Antibody Fv variants against a DUF1652 domain-containing protein

The target is a DUF1652 domain-containing protein (residues written without a prefix): MFPLLQLCQIVESGFYPLSCTCTVNPDGSLRVTIIDPESGRVKLLITGVSTATLTSVRETANFIGELRTELKAGRRAFAG

Starting Fv (heavy chain H: and light chain L:, each numbered sequentially): VH: EVQLVQSGAEVKKPGSSVKVSCKASGGISLLLGISWVRQAPGQGLEWMGGIIPIIDETNYAQKFQGRVTITADESTSTAYMELSSLRSEDTAVYYCARPPVGKSDPEDAKPSWGQGTLVTVSS VL: NFMLTQPHSVSESPGKTVTISCTRSSGSIRSNYVYWYQQRPGSAPTTVIYRNSERPSGVPDRFSGSIDSSSNSASLTISGLKTEDEADYYCQSARSDEFYEVFGGGTKLTVL

All structures here are predicted, and the binding outcomes are computed from them, not measured.

1. Q: Does V to T at position H:101 make a better or a worse binder? A: A better one, by prediction. Threonine keeps valine's branched shape and adds a hydroxyl, but both rest against target S13, so the contacts do not explain the gain. This variant becomes the parent sequence, on which further substitutions are made.

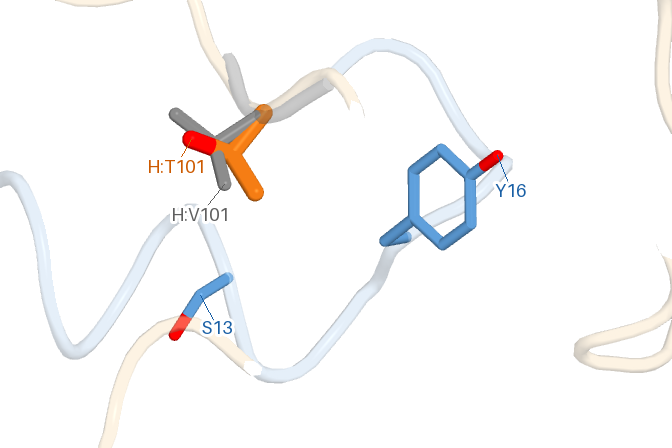
V to T at H:101 near S13 and Y16, with the old side chain gray, the new one orange and target residues blue. The close-ups each come from a single predicted structure, whose polar contacts are dashed; some don't hold up in repeat predictions, and the text doesn't count them.

2. Q: How does the variant with S to G at position L:96 bind compared with the parent sequence? A: More tightly, in the model. Serine grazes target P17 and L18, whereas glycine grazes only P17, and neighboring L:D97 now settles against L18. Glycine's flexibility may let CDR-L3 fit this target loop better. The substitution is kept.

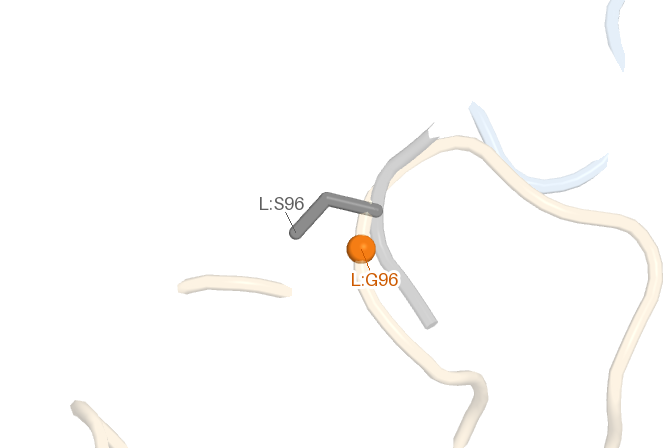
S to G at H:96's light-chain namesake, L:96, with no target residue close enough to draw.

3. Q: Does K to D at position H:103 leave binding intact? A: Yes, predicted binding is essentially untouched. Lysine skims target E12, while aspartate meets T21 and hydrogen-bonds to it. Reversing the charge and adding this bond bring no net benefit, so the parent sequence stays.

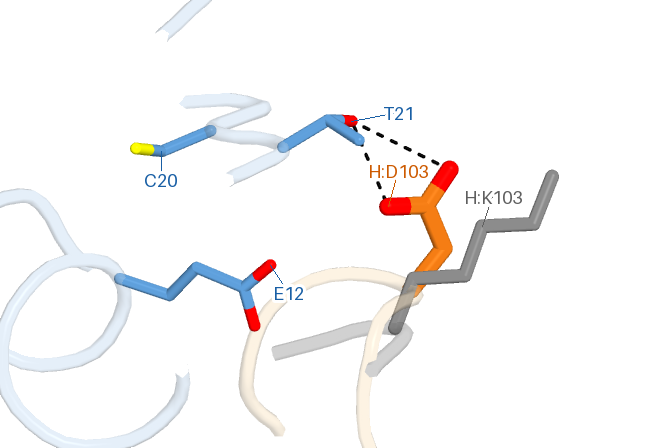
K to D at H:103, with target E12, C20 and T21.

4. Q: Does G to K at position H:102 do anything to binding at all? A: Yes, it weakens predicted binding. Glycine's faint contact with target E12 becomes a salt bridge, but H:T101 loses its contact with S13. Fitting a long side chain here may distort CDR-H3 at a cost the charge pair cannot repay. Glycine stays.

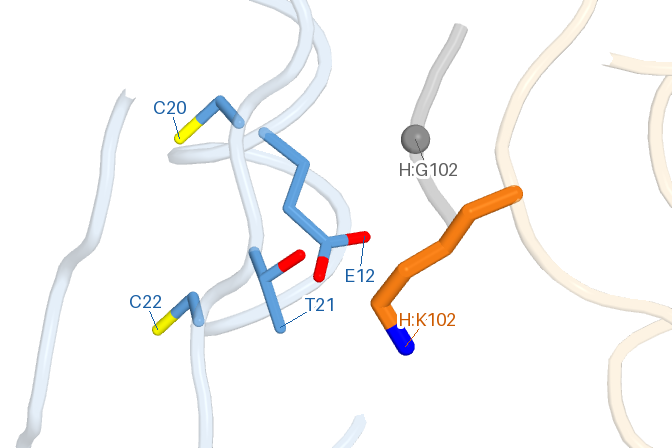
G to K at H:102, with the old binder overlaid on the new pose near target E12, C20, T21 and C22.

5. Q: How would you describe the impact of L to V at position H:31 on binding? A: Strongly negative, the prediction says. This CDR-H1 leucine lies against target F2, I10 and V57, and its backbone hydrogen-bonds to S13. Valine retains only I10, and H:T101 also slips off S13. Valine is probably too short to span this hydrophobic patch, and leucine stays.

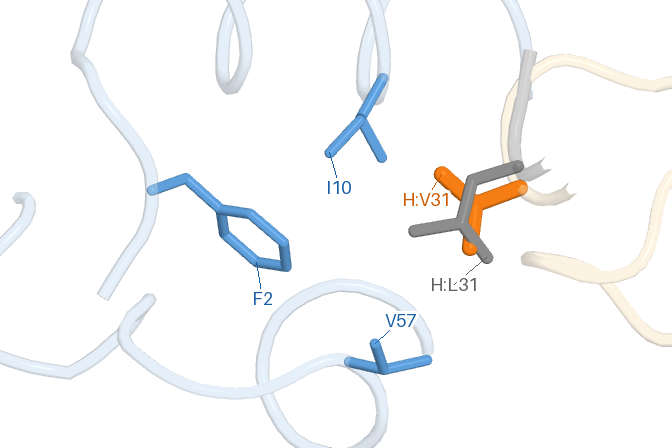
L to V at H:31, with target F2, I10 and V57.

6. Q: What does D to N at position H:105 do to the strength of the complex? A: Nothing notable is predicted. Aspartate only brushes target Q9, while asparagine sits against it and forms a hydrogen bond. That bond may simply replace one with water. The parent sequence is unchanged.

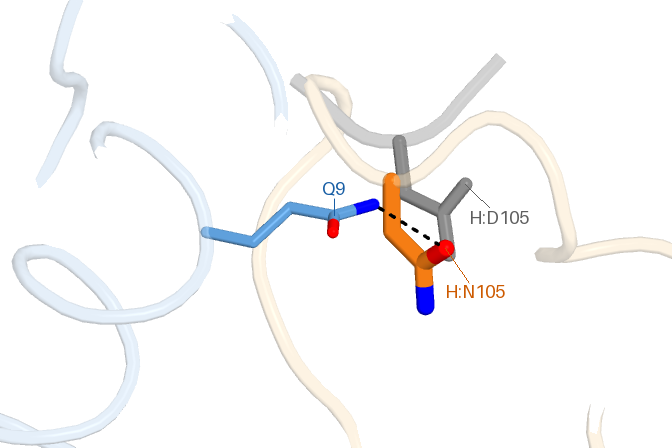
D to N at H:105, with target Q9.

7. Q: Do I to Y at position H:28, I to K at position H:52 and K to F at position H:110 together make a better or a worse binder? A: A better predicted binder. In CDR-H2, H:K52 trades isoleucine's contact with target Y16 for a hydrogen bond to the S13 backbone, a natural partner for lysine's amine. H:Y28 gives up isoleucine's contacts with F2, Q6 and I10, and neither residue at H:110 steadily touches the target. The H:E57 salt bridge to R68 also goes, as do the contacts of H:P99 with Y16 and H:T101 with S13. These changes do not readily explain the gain, and no substitution can be credited alone. All three enter the parent sequence.

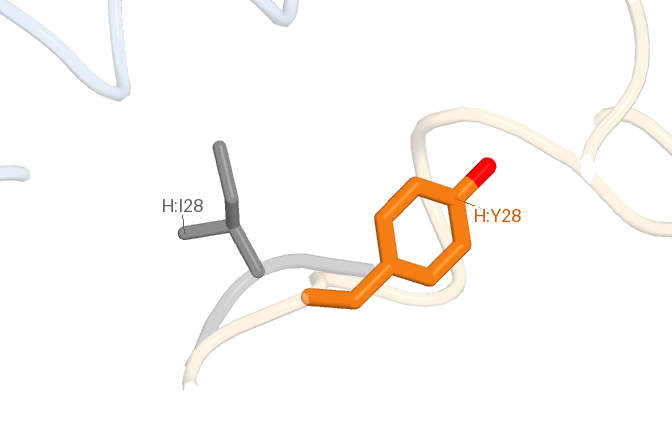
I to Y at H:28, with the old binder overlaid on the new pose and no target residue close enough to draw.

8. Q: How does the variant with A to D at position L:94 bind compared with the parent sequence? A: Far more weakly, by prediction. Alanine nestles against target Y16 and P17, where a larger, charged group would probably be crowded and stripped of water. The variant cannot be placed reliably on the target, so its contacts are unknown. Alanine stays.

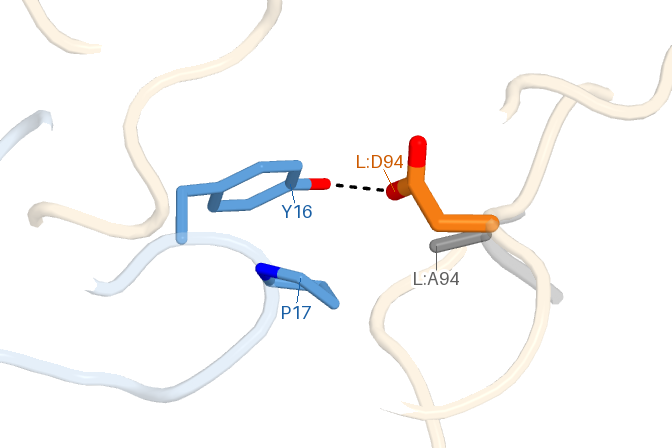
A to D at L:94, with target Y16 and P17.

9. Q: Does E to Y at position L:98 leave binding intact? A: Yes, modelled binding is about the same. Both side chains only skim target P17, suggesting that this CDR-L3 position lies at the margin of the interface. Glutamate stays.

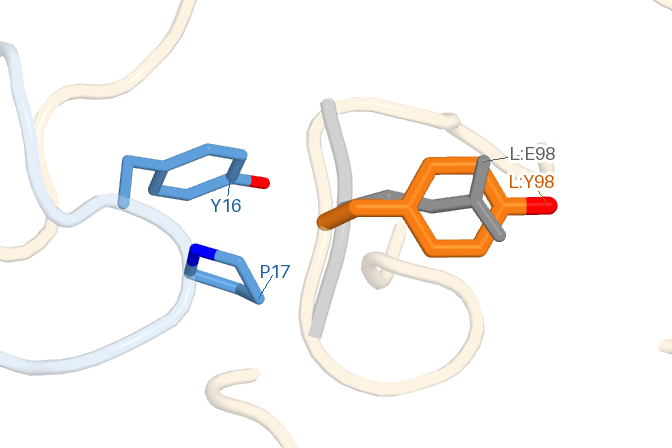
E to Y at L:98, with target Y16 and P17.

10. Q: Does T to V at position H:101 do anything to binding at all? A: Not really, it is computed to be neutral. Threonine now lightly touches target E12, Y16 and L18. Valine regains S13, and H:P99 returns to Y16. Threonine's earlier advantage seems to depend on the surrounding sequence, though it remains in place.

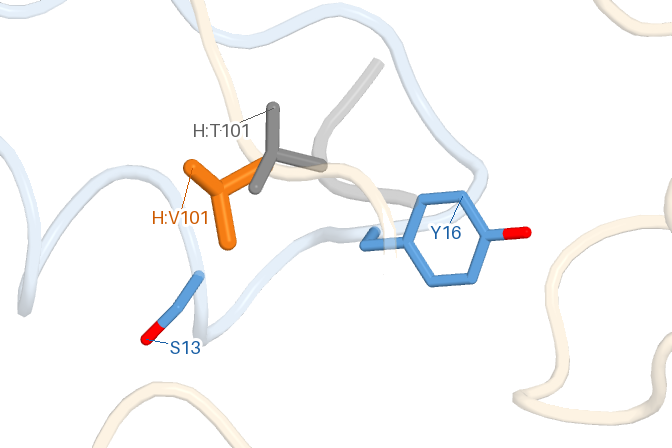
T to V at H:101, with target S13 and Y16.

11. Q: How would you describe the impact of D to S at position H:108 on binding? A: Positive, according to the model. Aspartate has no lasting target contact, whereas serine hydrogen-bonds to Q9. Elsewhere in CDR-H3, H:P99 meets Y16, H:T101 meets S13 and the H:G102 backbone bonds to E12. Removing the negative charge may help the whole loop settle against the target helix. Serine joins the parent sequence.

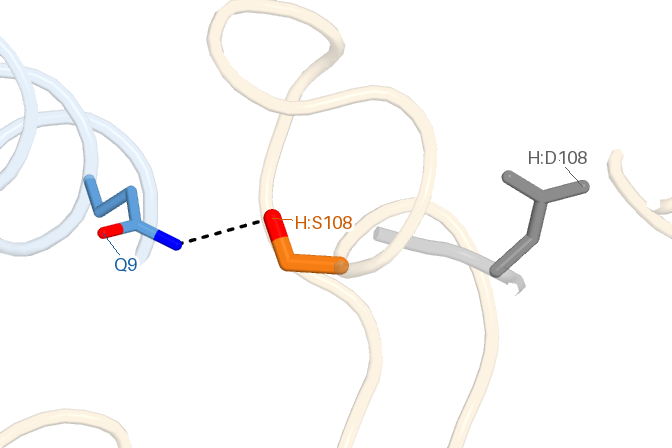
D to S at H:108, with the old binder overlaid on the new pose near target Q9.

12. Q: What does K to Y at position H:52 do to the strength of the complex? A: It is predicted to weaken it greatly. Lysine hydrogen-bonds to the target backbone at S13 and Y16. Tyrosine bonds to the backbone at S13, G14 and F15 and presses on G14, but H:L32 loses Q9, H:I54 loses I10 and H:G102 loses its bond to E12. The ring appears to make its bonds at the expense of the wider fit. Lysine stays.

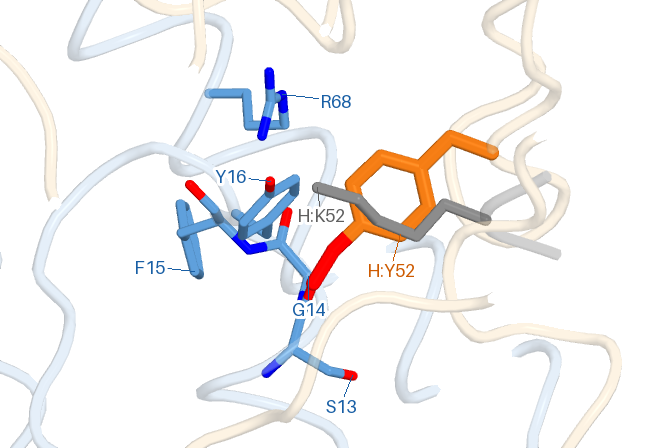
K to Y at H:52, with target S13, G14, F15, Y16 and R68.

13. Q: Does K to F at position H:52 make a better or a worse binder? A: A far worse one, by prediction. Phenylalanine leans on target S13 and G14 but cannot replace lysine's hydrogen bonds, and H:G102 again loses its bond to E12. Together with the tyrosine result, this suggests that the site prefers a slender, charged donor to a ring. Lysine is retained.

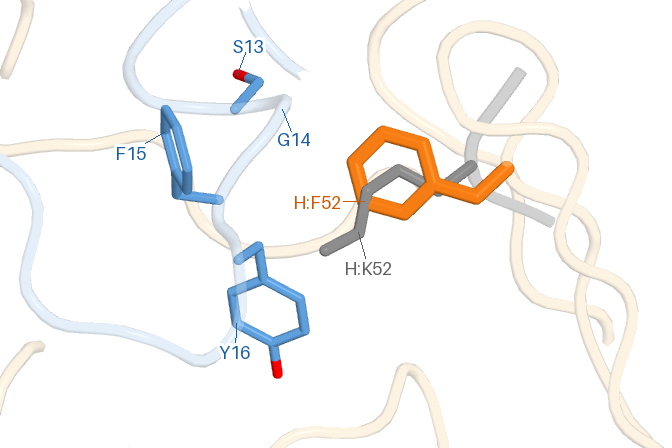
K to F at H:52, with target S13, G14, F15 and Y16.

14. Q: How does the variant with S to R at position H:108 bind compared with the parent sequence? A: About equally well, in the model. Arginine lies along target Q9 in place of serine's hydrogen bond. Reaching Q9, or avoiding aspartate's charge, may therefore matter more than that particular bond. Serine stays.

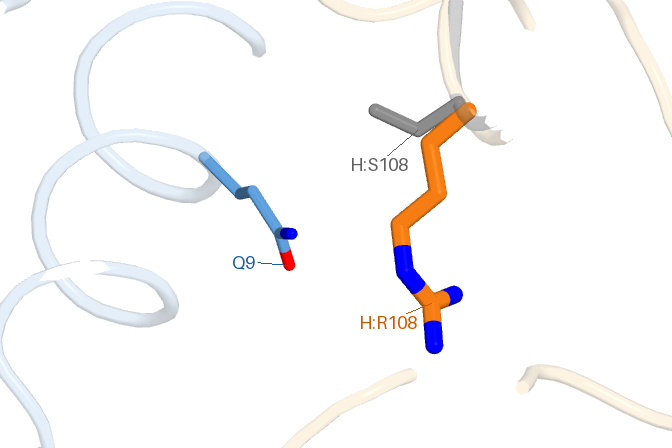
S to R at H:108, with target Q9.

15. Q: Does K to Y at position H:103 leave binding intact? A: Yes, computed binding hardly moves. Lysine brushes target E12 and C20, and tyrosine adds only a glancing touch on T21. Since aspartate is also tolerated, this side chain probably contributes little. The parent sequence stands.

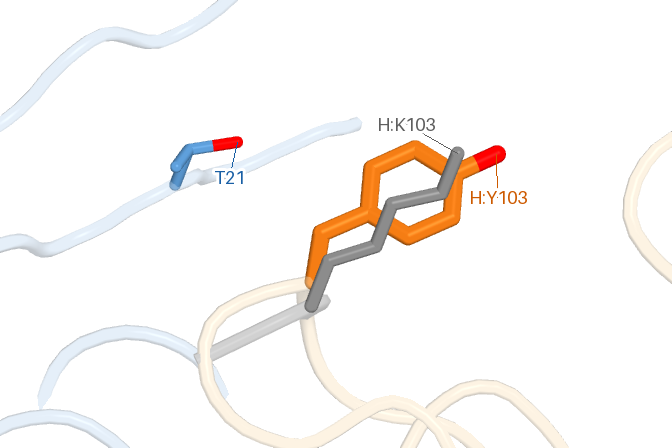
K to Y at H:103, with target T21.

16. Q: Do Y to F at position H:28, S to R at position H:104 and Y to E at position L:33 do anything to binding? A: Yes, together they weaken predicted binding. In the current parent sequence H:Y28 lies against target F2, Q6 and V57, but phenylalanine finds no steady partner. H:R104 exchanges serine's hydrogen bonds to E12 for faint contacts with T21 and T23. L:E33 only grazes S19, whereas tyrosine bonds to it and also covers P37. H:L31 gains F2, but the bonds from H:G102 to E12 and H:S108 to Q9 disappear. Any of the substitutions could be responsible, and none is kept.

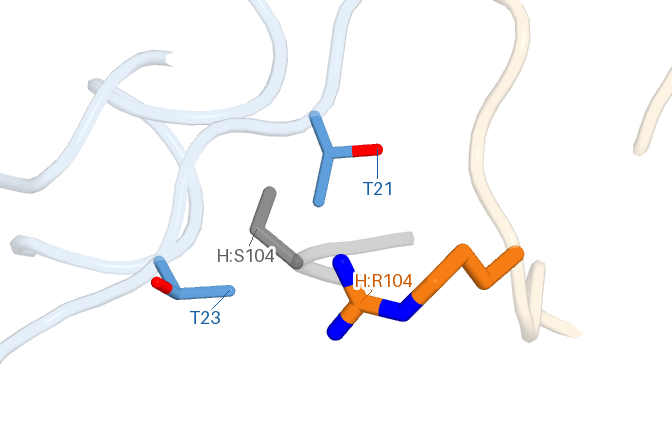
S to R at H:104, with the old binder overlaid on the new pose near target T21 and T23.

17. Q: How would you describe the impact of F to E at position L:99 on binding? A: It is expected to be negative. Both residues contact target Y16, but with glutamate present, L:Q92 loses its hydrogen bond to that tyrosine. New contacts of H:L31 with F2 and H:K52 with S13, and a salt bridge from H:E57 to R68, do not compensate. An aromatic ring probably suits Y16 better than a carboxylate does. Phenylalanine stays.

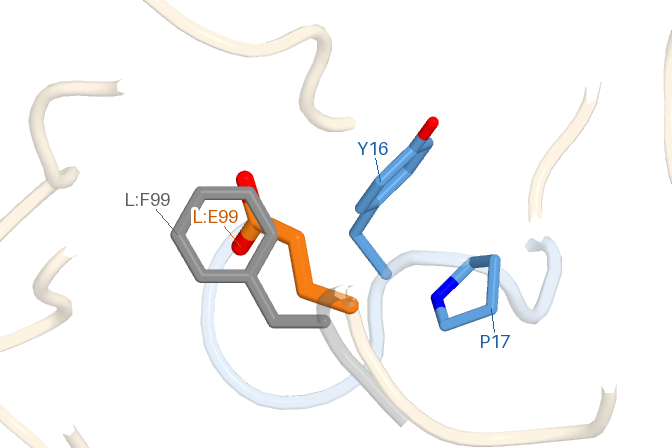
F to E at L:99, with target Y16 and P17.

18. Q: What does S to K at position H:104 do to the strength of the complex? A: It weakens the modelled complex. Serine hydrogen-bonds to target E12 through both backbone and side chain, while lysine makes no stable contact despite its complementary charge. H:G102 loses its bond to E12, H:D105 its close fit against Q9 and H:S108 its bond to Q9, although H:L31 gains F2. A small polar residue seems to hold this loop against the helix. Serine stays.

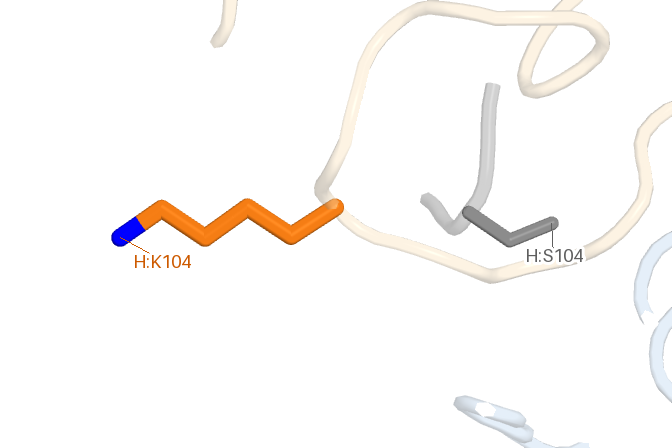
S to K at H:104, with the old binder overlaid on the new pose and no target residue close enough to draw.

The best design overall is variant 11, which is predicted to bind far better than the starting Fv. It carries the new residues H:Y28, H:K52, H:T101, H:S108, H:F110 and L:G96.

Final sequence: VH: EVQLVQSGAEVKKPGSSVKVSCKASGGYSLLLGISWVRQAPGQGLEWMGGIKPIIDETNYAQKFQGRVTITADESTSTAYMELSSLRSEDTAVYYCARPPTGKSDPESAFPSWGQGTLVTVSS VL: NFMLTQPHSVSESPGKTVTISCTRSSGSIRSNYVYWYQQRPGSAPTTVIYRNSERPSGVPDRFSGSIDSSSNSASLTISGLKTEDEADYYCQSARGDEFYEVFGGGTKLTVL

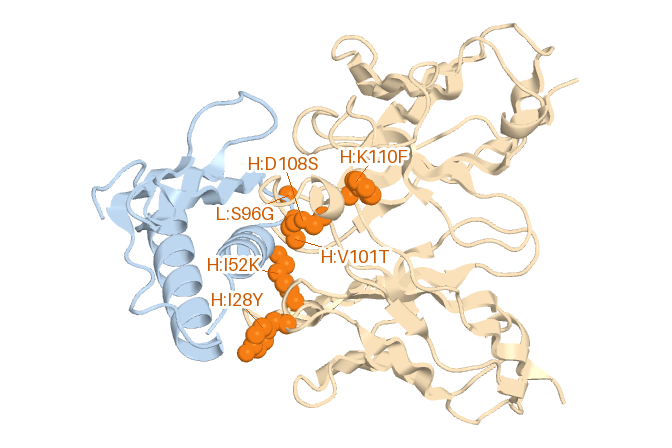
The final complex, with the target pale blue, the binder pale orange and side chains that differ from the start as orange spheres.

Against this target, the predictions favor hydrophobic cover for the patch around I10 and V57, with leucine's reach at H:31 and support from H:Y28, H:L32 and H:I54. Along the polar stretch of Q9, E12 and S13, they favor hydrogen bonds that preserve the fit of the loops: lysine at H:52, glycine at H:102 and serine at H:104, with serine or arginine reaching Q9 from H:108. Around target Y16, P17 and L18, they favor an aromatic ring at L:99, a small nonpolar residue at L:94 and glycine at L:96. Positions H:103, H:105 and L:98 tolerate the substitutions tried.

The predictions disfavor a shorter side chain at H:31, rings at H:52, acids at L:94 or L:99, and lysine at H:102 or H:104, even with acidic E12 nearby. A new hydrogen bond or salt bridge is not expected to help if it unsettles the contacts around it.